Scientist: How does an antibody grip a site where lysines and glutamates, which like to stay in water, crowd around a few hydrophobic side chains? The target is a rhodanese-related sulfurtransferase from Cyclobacteriaceae.

Target sequence: MKNIFNNFSKAILLAFVFTFTLQINNASAQEEVKALTPDKFEKATKKSKKAVILDIRTPEEVADGHIEGAEFADFLGDDFEKEISTLDKKKTYYVYCRSAKRTIPATAKMKEMGFKKVFMLEGGLNNWIESGKSVIKPE

Starting Fv: VH: EVQLVESGPSLVKPSQTLSLTCSVTGDSVTSVYSNWIRKFPGNKLEFMGYISNSGSTYYKPSLKSRISITRDTSKNQYFLQLNSVTAEDTATYYCARPHPFYNSPNGPWFYWGQGTSVTVSS VL: DIQMTQTTSSLSASLGDGITISCRASQDIDVFLNWYQQKPDGTVKLLIYYIKFLASGVPSRFSGSGSGTDYSLTISNLEQEDIATYFCQQQYSLPPTFGGGTKLEIK

Modelled complex:
């Protein structure tokens, strides 16, 4: 009985180490969330009906203007994790904030939660506007 | 399951080199940033430095002349060397690493060793 | 270096109470504020990262808030296992720096 458990534990440990090494390599390849220029971001989001634009700014920031068709989840709000947990994780997400600072931790969190395809807007909405792209205001 | 274990001497004489090892299991030592932190008597925590995935190092400026962080990928270990120690280097030393999803200098340290106490005394 | 200040070095509270620990940064640190727990045996665990996200296995009675230079850790329904020292940490710029810690004792 004890010898069987010891052999089982050793085999399980070796399998975990081997499996873990493979997962580490895959996880490292999946850790970087690519930042897209405004041109590439606009092109990608207009090409696919499965593309979701996600604005993670505060309601006050959104009221001043946002990208047309964006869905909203305030990264600084109490319900961020709850709100994004209801989203379809198989879709492709194009995430932006004001200057891209919040998108780094937000997209890392989304990848942790199992989102498969996540991109961010290089330089945030500031860069979008500076590049001559349009925004709309909510009603 | 990622685990980190510090090992090394508990007592070092002044002017000697403190050498510590962090043994990593459940993850590759090259997969994420690998950090050294110490806690002084009186509960002040100090980040000492890191070695990155690629082997690049960063050292806190006040330690830069005395510190070296290296690794051995075949043993899955990384190391701290602190030269010319004084009583002021008496501390508990920790290794710490981020989760792969948060692998950057800004990434929180999800994994910590238990710490190893080092006294620098004659 | 960015200085992190925890003005309260120790707190004493009763089981079931709520407490708030404050932390101030010497400059805006964006979202790069973490909280660590050090148990009396010296072990350290990440509690909260990027202001408000709970690390795996951390009970929901822990929460974090703040922005800019002012941050707080709140613990509700205090339990005996919460006896520890709590440190805030910035990772906005190198070197990462810690607050001086707040020791929590249960009456």
């Amino acid at each position: 009985m004890k010898n069987i458990f010891n052999n089982f534990s050793k085999a399980i440990l070796l399998a975990f180490v081997f499996t873990f090494t493979l997962q580490i390599n895959n996880a490292s390849a999946q850790e970087e969330v690519k930042a897209l220029t405004p041109d590439k971001f606009e092109k990608a989001t207009k090409k696919s009906k499965k593309a979701v634009i996600l604005d993670i700014r505060t309601p006050e920031e959104v009221a001043d203007g946002h990208i047309e068709g964006a869905e909203f989840a305030d990264f600084l709000g109490d319900d961020f994790e709850k709100e994004i947990s209801t989203l379809d994780k198989k879709k492709t997400y194009y995430v932006y904030c004001r200057s891209a600072k919040r998108t780094i931790p937000a997209t890392a969190k989304m990848k942790e939660m199992g989102f498969k395809k996540v991109f961010m807007l290089e330089g945030g909405l500031n860069n979008w506007i500076e590049s001559g792209k349009s925004v709309i205001k909510p009603e | 399951e990622v685990q980190l274990v510090e090992s090394g001497p508990s007592l070092v004489k002044p002017s000697q080199t403190l050498s510590l090892t962090c043994s990593v299991t459940g993850d590759s030592v090259t997969s994420v940033y690998s950090n050294w932190i110490r806690k002084f008597p009186g509960n002040k925590l100090e980040f000492m430095g890191y070695i990155s995935n690629s082997g690049s190092t960063y050292y806190k400026p006040s330690l830069k002349s005395r510190i070296s962080i290296t690794r051995d990928t075949s043993k899955n270990q990384y190391f701290l060397q602190l030269n010319s120690v004084t009583a002021e280097d008496t501390a508990t030393y920790y290794c710490a690493r981020p989760h792969p999803f948060y692998n950057s200098p800004n990434g929180p340290w999800f994994y910590w060793g238990q710490g190893t106490s080092v006294t620098v005394s004659s | 270096d960015i200085q992190m200040t925890q003005t309260t070095s120790s707190l004493s509270a009763s089981l079931g109470d709520g407490i708030t620990i404050s932390c101030r940064a010497s400059q805006d640190i964006d979202v790069f504020l973490n909280w660590y727990q050090q148990k009396p045996d010296g072990t350290v665990k990440l509690l909260i990262y990027y202001i408000k996200f709970l690390a795996s296995g951390v009970p929901s009675r822990f929460s974090g808030s703040g922005s800019g230079t002012d941050y707080s850790l709140t613990i509700s329904n205090l339990e005996q296992e919460d006896i520890a020292t709590y440190f805030c940490q910035q990772q906005y710029s190198l070197p990462p720096t810690f607050g001086g810690g707040t020791k929590l004792e249960i009456k």

Colleague: It has to cover the oily patches without stranding the charges. All structures and binding effects here are computed predictions and may be mistaken. Numbering is sequential along the heavy chain (HC), light chain (LC) and target. The starting design, our first incumbent, has no reliable pose.

Scientist: What about HC Y102R with LC D30Y?

Colleague: That mutant ranks lower. CDR-H3 trades a ring for a positive charge and CDR-L1 an acid for a ring, but neither design docks convincingly, so contacts cannot say why.

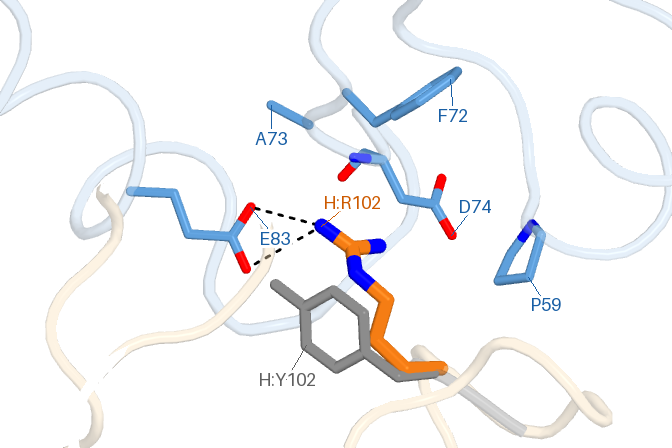
HC Y102R near target P59, F72, A73, D74 and E83, with the old binder laid onto the new pose, the old side chain gray, the new one orange and target residues blue. Here and below, any dashes link polar atoms that lie close in one sampled model; some don't hold up in repeat predictions, and the text doesn't count them.

Scientist: And HC S28W with LC K52Y?

Colleague: The predicted effect is negative. CDR-H1 and CDR-L2 each gain an aromatic ring, and the pose remains too uncertain to blame either.

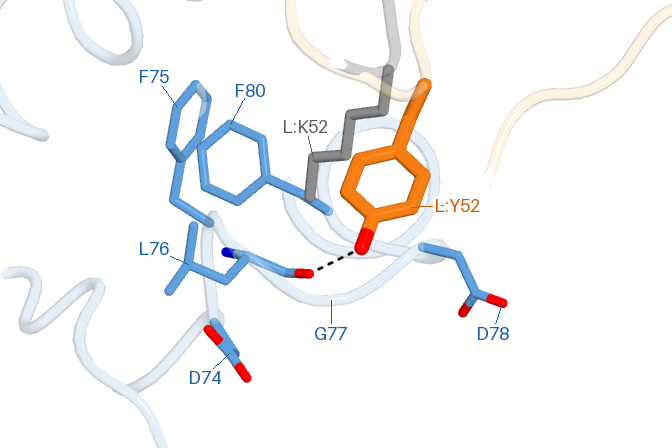
LC K52Y beside target D74 to D78 and F80.

Scientist: How do HC S28N and LC Y92F fare?

Colleague: They are predicted to be harmless, ranking about level with the incumbent. Adding an amide to CDR-H1 and removing a hydroxyl from CDR-L3 leaves the docking unresolved.

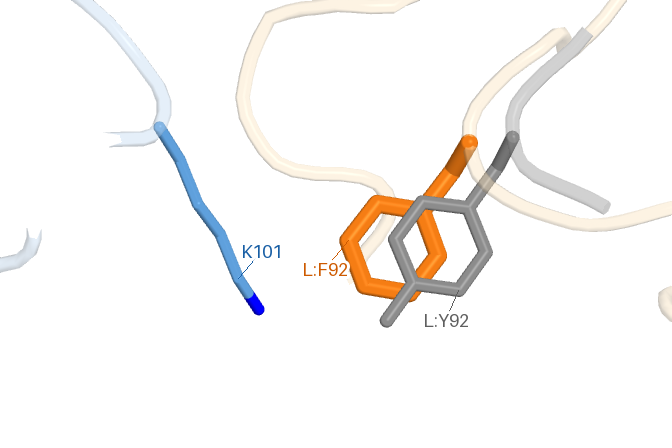
LC Y92F with target K101.

Scientist: What does HC Y102L do alone?

Colleague: It is predicted to bind worse. Leucine lacks tyrosine's ring and hydroxyl, though without a trustworthy pose I cannot say which matters.

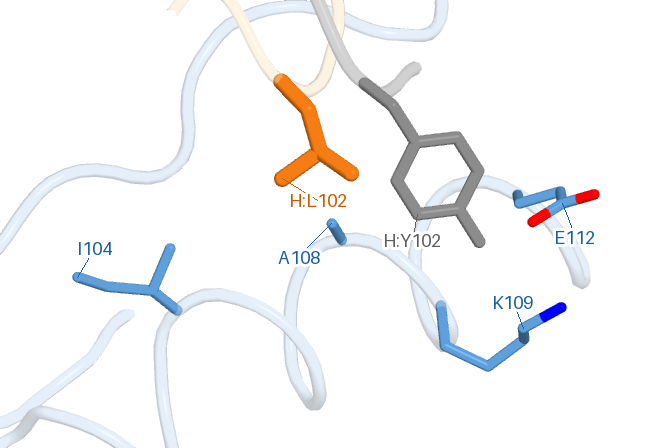
HC Y102L near target I104, A108, K109 and E112.

Scientist: What about LC Y49I, in the framework?

Colleague: That ranks far higher and becomes the incumbent. A credible pose emerges, yet LC I49 makes no lasting contact with the target. The effect may be indirect, perhaps through how neighboring loops sit.

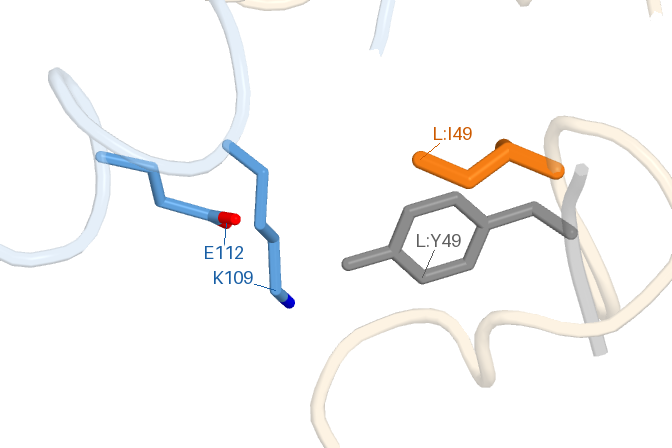
LC Y49I with target K109 and E112.

Scientist: Suppose we add HC P100K and HC F110H, both in CDR-H3.

Colleague: The pair is predicted to be helpful, and both carry forward. The pose moves: HC P100 rested against target Q30, whereas HC K100 lies against target E31. A lysine plausibly suits that acidic neighbor, although the modelled contact is packing rather than a salt bridge. HC position 110 has no stable target contact before or after, and the credit cannot be divided.

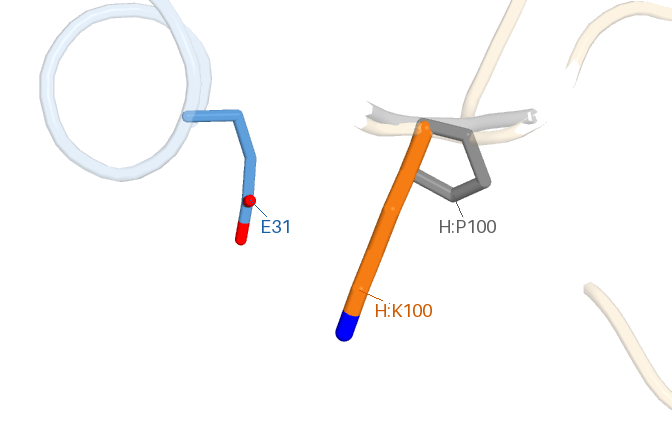
HC P100K beside target E31, with the old binder laid onto the new pose.

Scientist: And LC F53L with LC Y92H?

Colleague: This mutant is predicted to bind far worse. In CDR-L2, LC F53 lies against target F75, F80 and E81; leucine loses F80 as the pose changes. LC Y92 only grazed target K101, and histidine lets go. I suspect the ring is missed among the target's phenylalanines, but the two replacements are not separated.

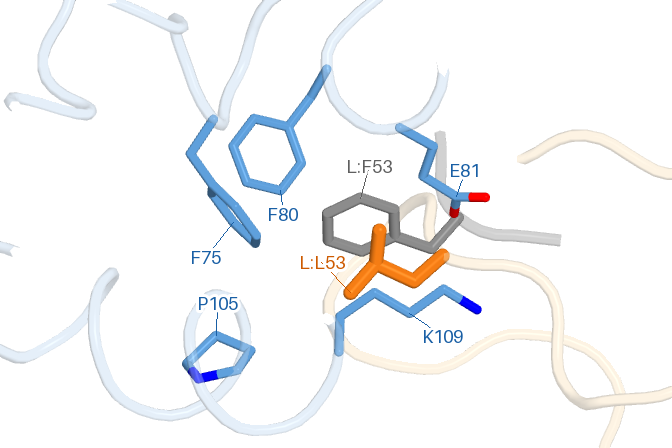
LC F53L among target F75, F80, E81, P105 and K109.

Scientist: What happens with HC S54N and LC K52W?

Colleague: They rank lower. LC K52 hydrogen-bonds to the backbone of target F75 and G77, while tryptophan merely leans on F75 and L76. Exposed loop backbone probably favors a flexible hydrogen-bond donor over bulk. In CDR-H2, the asparagine also loses serine's faint touch on target I24, which could contribute.

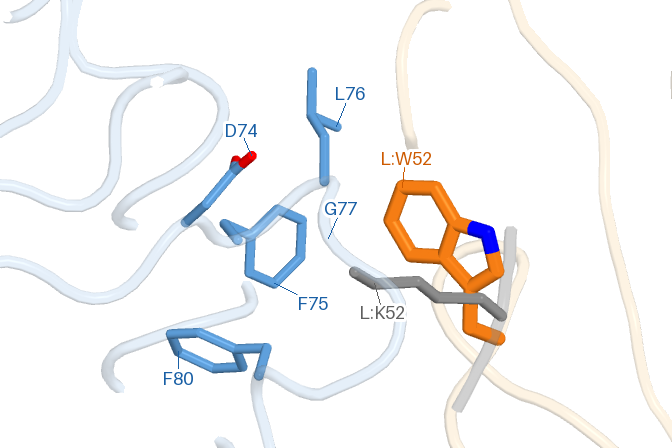
LC K52W beside target D74 to G77 and F80.

Scientist: What is the prediction for HC F101I?

Colleague: A large negative effect. This CDR-H3 phenylalanine spans target E31, K111 and E112. Isoleucine keeps both glutamates but exchanges K111 for A108, and the binder repositions. Charged side chains have hydrocarbon stems, which a flat ring may cover better.

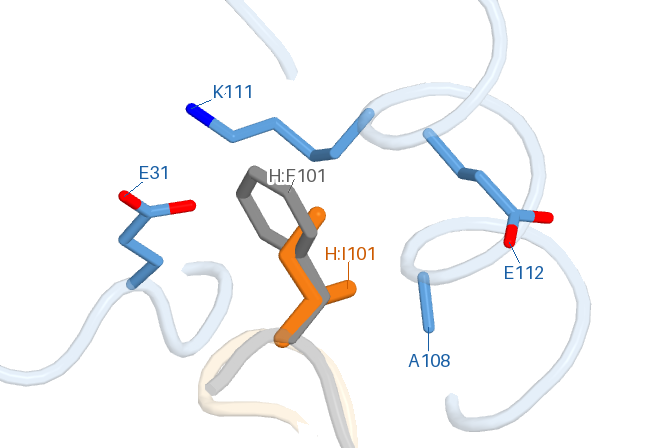
HC F101I among target E31, A108, K111 and E112, with the old binder laid onto the new pose.

Scientist: And leucine there, HC F101L?

Colleague: It ranks far lower too. Leucine holds target K111 and E112 but drops E31. The pose shifts, and LC V31 comes off target P105. Hydrophobicity alone seems insufficient.

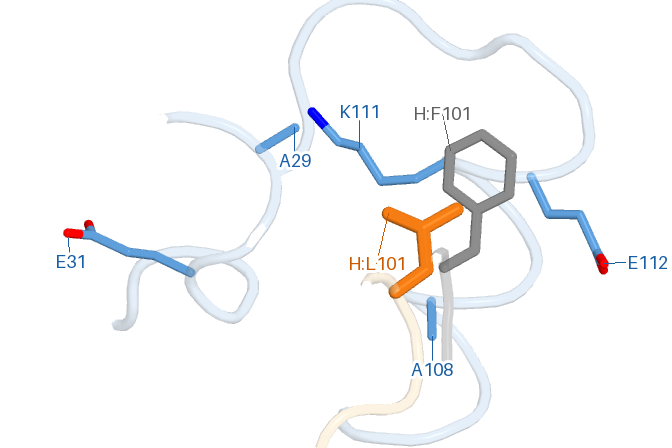
HC F101L near target A29, E31, A108, K111 and E112.

Scientist: What does LC I49Y do at this point?

Colleague: It is predicted to bind better, giving a new incumbent with the original tyrosine restored. Where isoleucine had no steady partner, tyrosine hydrogen-bonds to target K109. As the pose adjusts, HC Y102 gains packing against target K109, LC V31 against R102, and LC F53 against P105. The earlier preference for isoleucine came before the two HC replacements, so the value of this position appears to depend on CDR-H3.

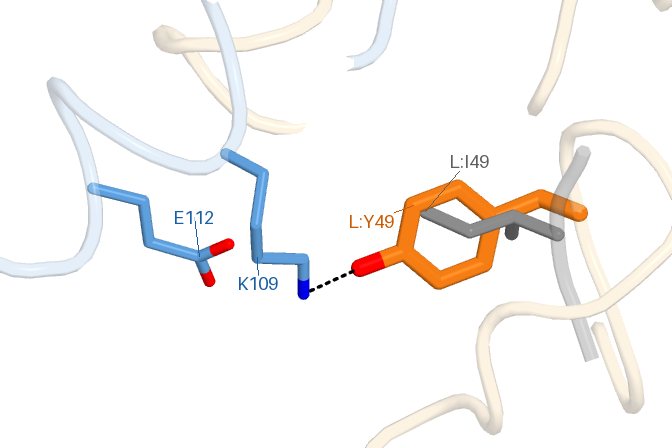
LC I49Y with target K109 and E112.

Scientist: How about LC F53E?

Colleague: That is predicted to be very harmful. The ring now nestles among target F75, F80, E81, P105 and K109; with glutamate, no dependable pose survives. A charge in that largely hydrophobic patch, near target E81, is probably costly. The earlier leucine mutant also fits a need for the ring.

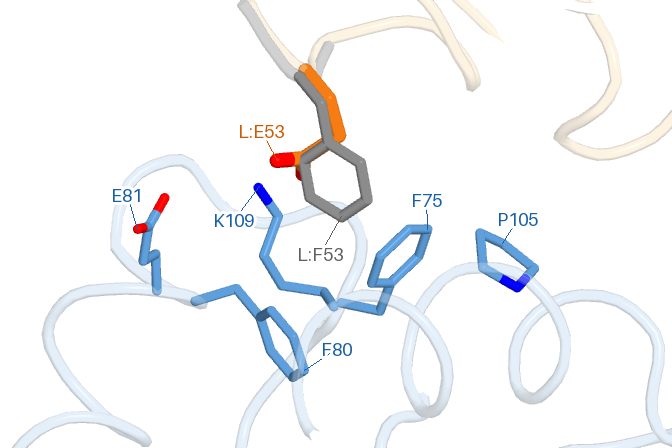
LC F53E with target F75, F80, E81, P105 and K109.

Scientist: And HC F101P?

Colleague: It ranks lower than the incumbent. Of phenylalanine's partners, target E31, K111 and E112, proline retains only E112. Like isoleucine and leucine, it seems unable to bridge all three.

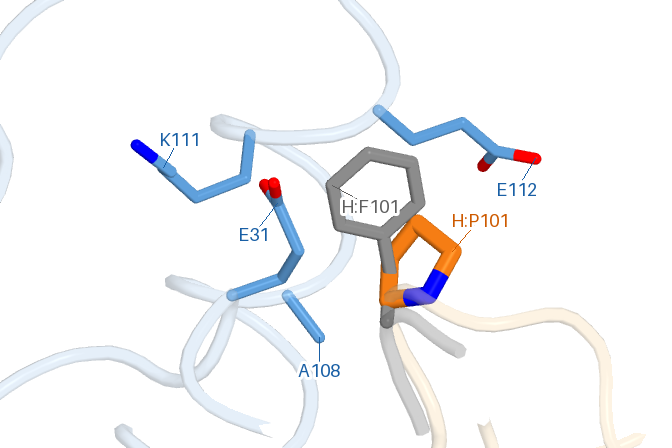
HC F101P near target E31, A108, K111 and E112.

Scientist: What comes of LC V31Y, in CDR-L1?

Colleague: The predicted effect is strongly negative. Valine fits against target F75, R102 and P105, whereas tyrosine touches L76 and R102 in a displaced pose. LC D30 gains a salt bridge to target K101 and LC Y49 a hydrogen bond to E112, but HC Y102 loses its packing on target K109, and LC F32 on K101. The ring is likely too big, and the new polar contacts apparently do not compensate.

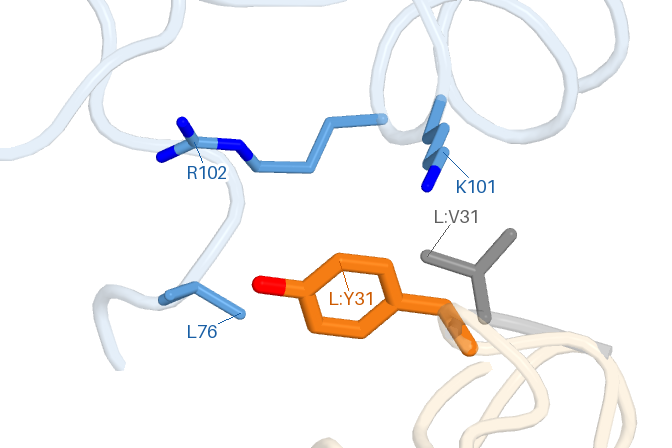
LC V31Y near target L76, K101 and R102, with the old binder laid onto the new pose.

Scientist: And its neighbor, with LC D30E?

Colleague: The mutant is predicted to bind worse. Both acids sit against target K101, so the contacts leave the difference unexplained.

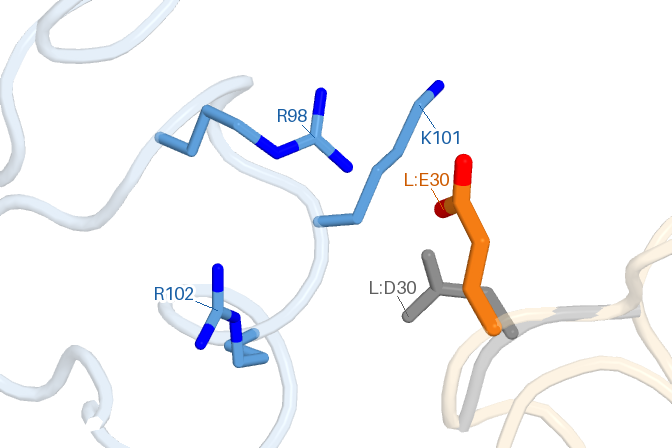
LC D30E near target R98, K101 and R102.

Scientist: Which design comes out best overall?

Colleague: The one with HC P100K and HC F110H and the original LC. It ranks far higher than the start, and its interface is predicted with confidence.

Final Fv: VH: EVQLVESGPSLVKPSQTLSLTCSVTGDSVTSVYSNWIRKFPGNKLEFMGYISNSGSTYYKPSLKSRISITRDTSKNQYFLQLNSVTAEDTATYYCARPHKFYNSPNGPWHYWGQGTSVTVSS VL: DIQMTQTTSSLSASLGDGITISCRASQDIDVFLNWYQQKPDGTVKLLIYYIKFLASGVPSRFSGSGSGTDYSLTISNLEQEDIATYFCQQQYSLPPTFGGGTKLEIK

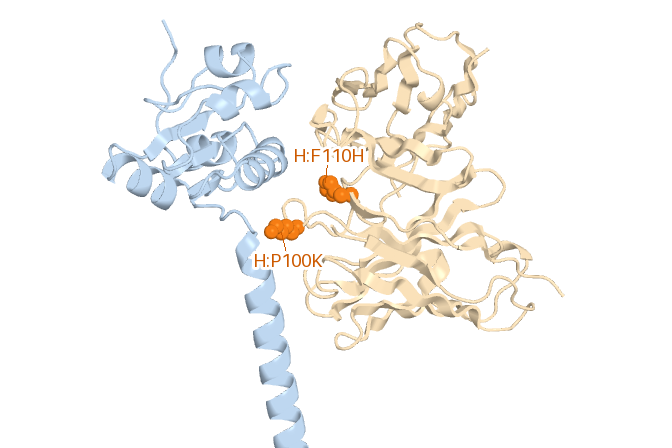
The whole final complex, with the target pale blue, the binder pale orange and side chains that differ from the start as orange spheres.

Scientist: So what does this target want from a binder?

Colleague: The predictions favor aromatic rings laid across its helices, supported by well-placed hydrogen bonds. In CDR-H3, HC F101 spans target E31, K111 and E112, while HC Y102 covers target A108, K109 and E112 and hydrogen-bonds to the last two. HC K100, favored in combination with HC H110, meets target E31.

On the other chain, LC F53 supplies a ring for the patch around target F75, F80 and P105, and LC V31 a small hydrophobic side chain. LC K52 bonds to the target's loop backbone and LC Y49 to target K109. LC D30 and F32 rest on target K101, and LC Y50 on target P105.

The predictions argue against aliphatic replacements at HC 101, an acid at LC 53, a bulky ring at LC 31 and a longer acid at LC 30. Less certainly, since those replacements came in pairs, they also discourage leucine at LC 53 and aromatics at LC 52.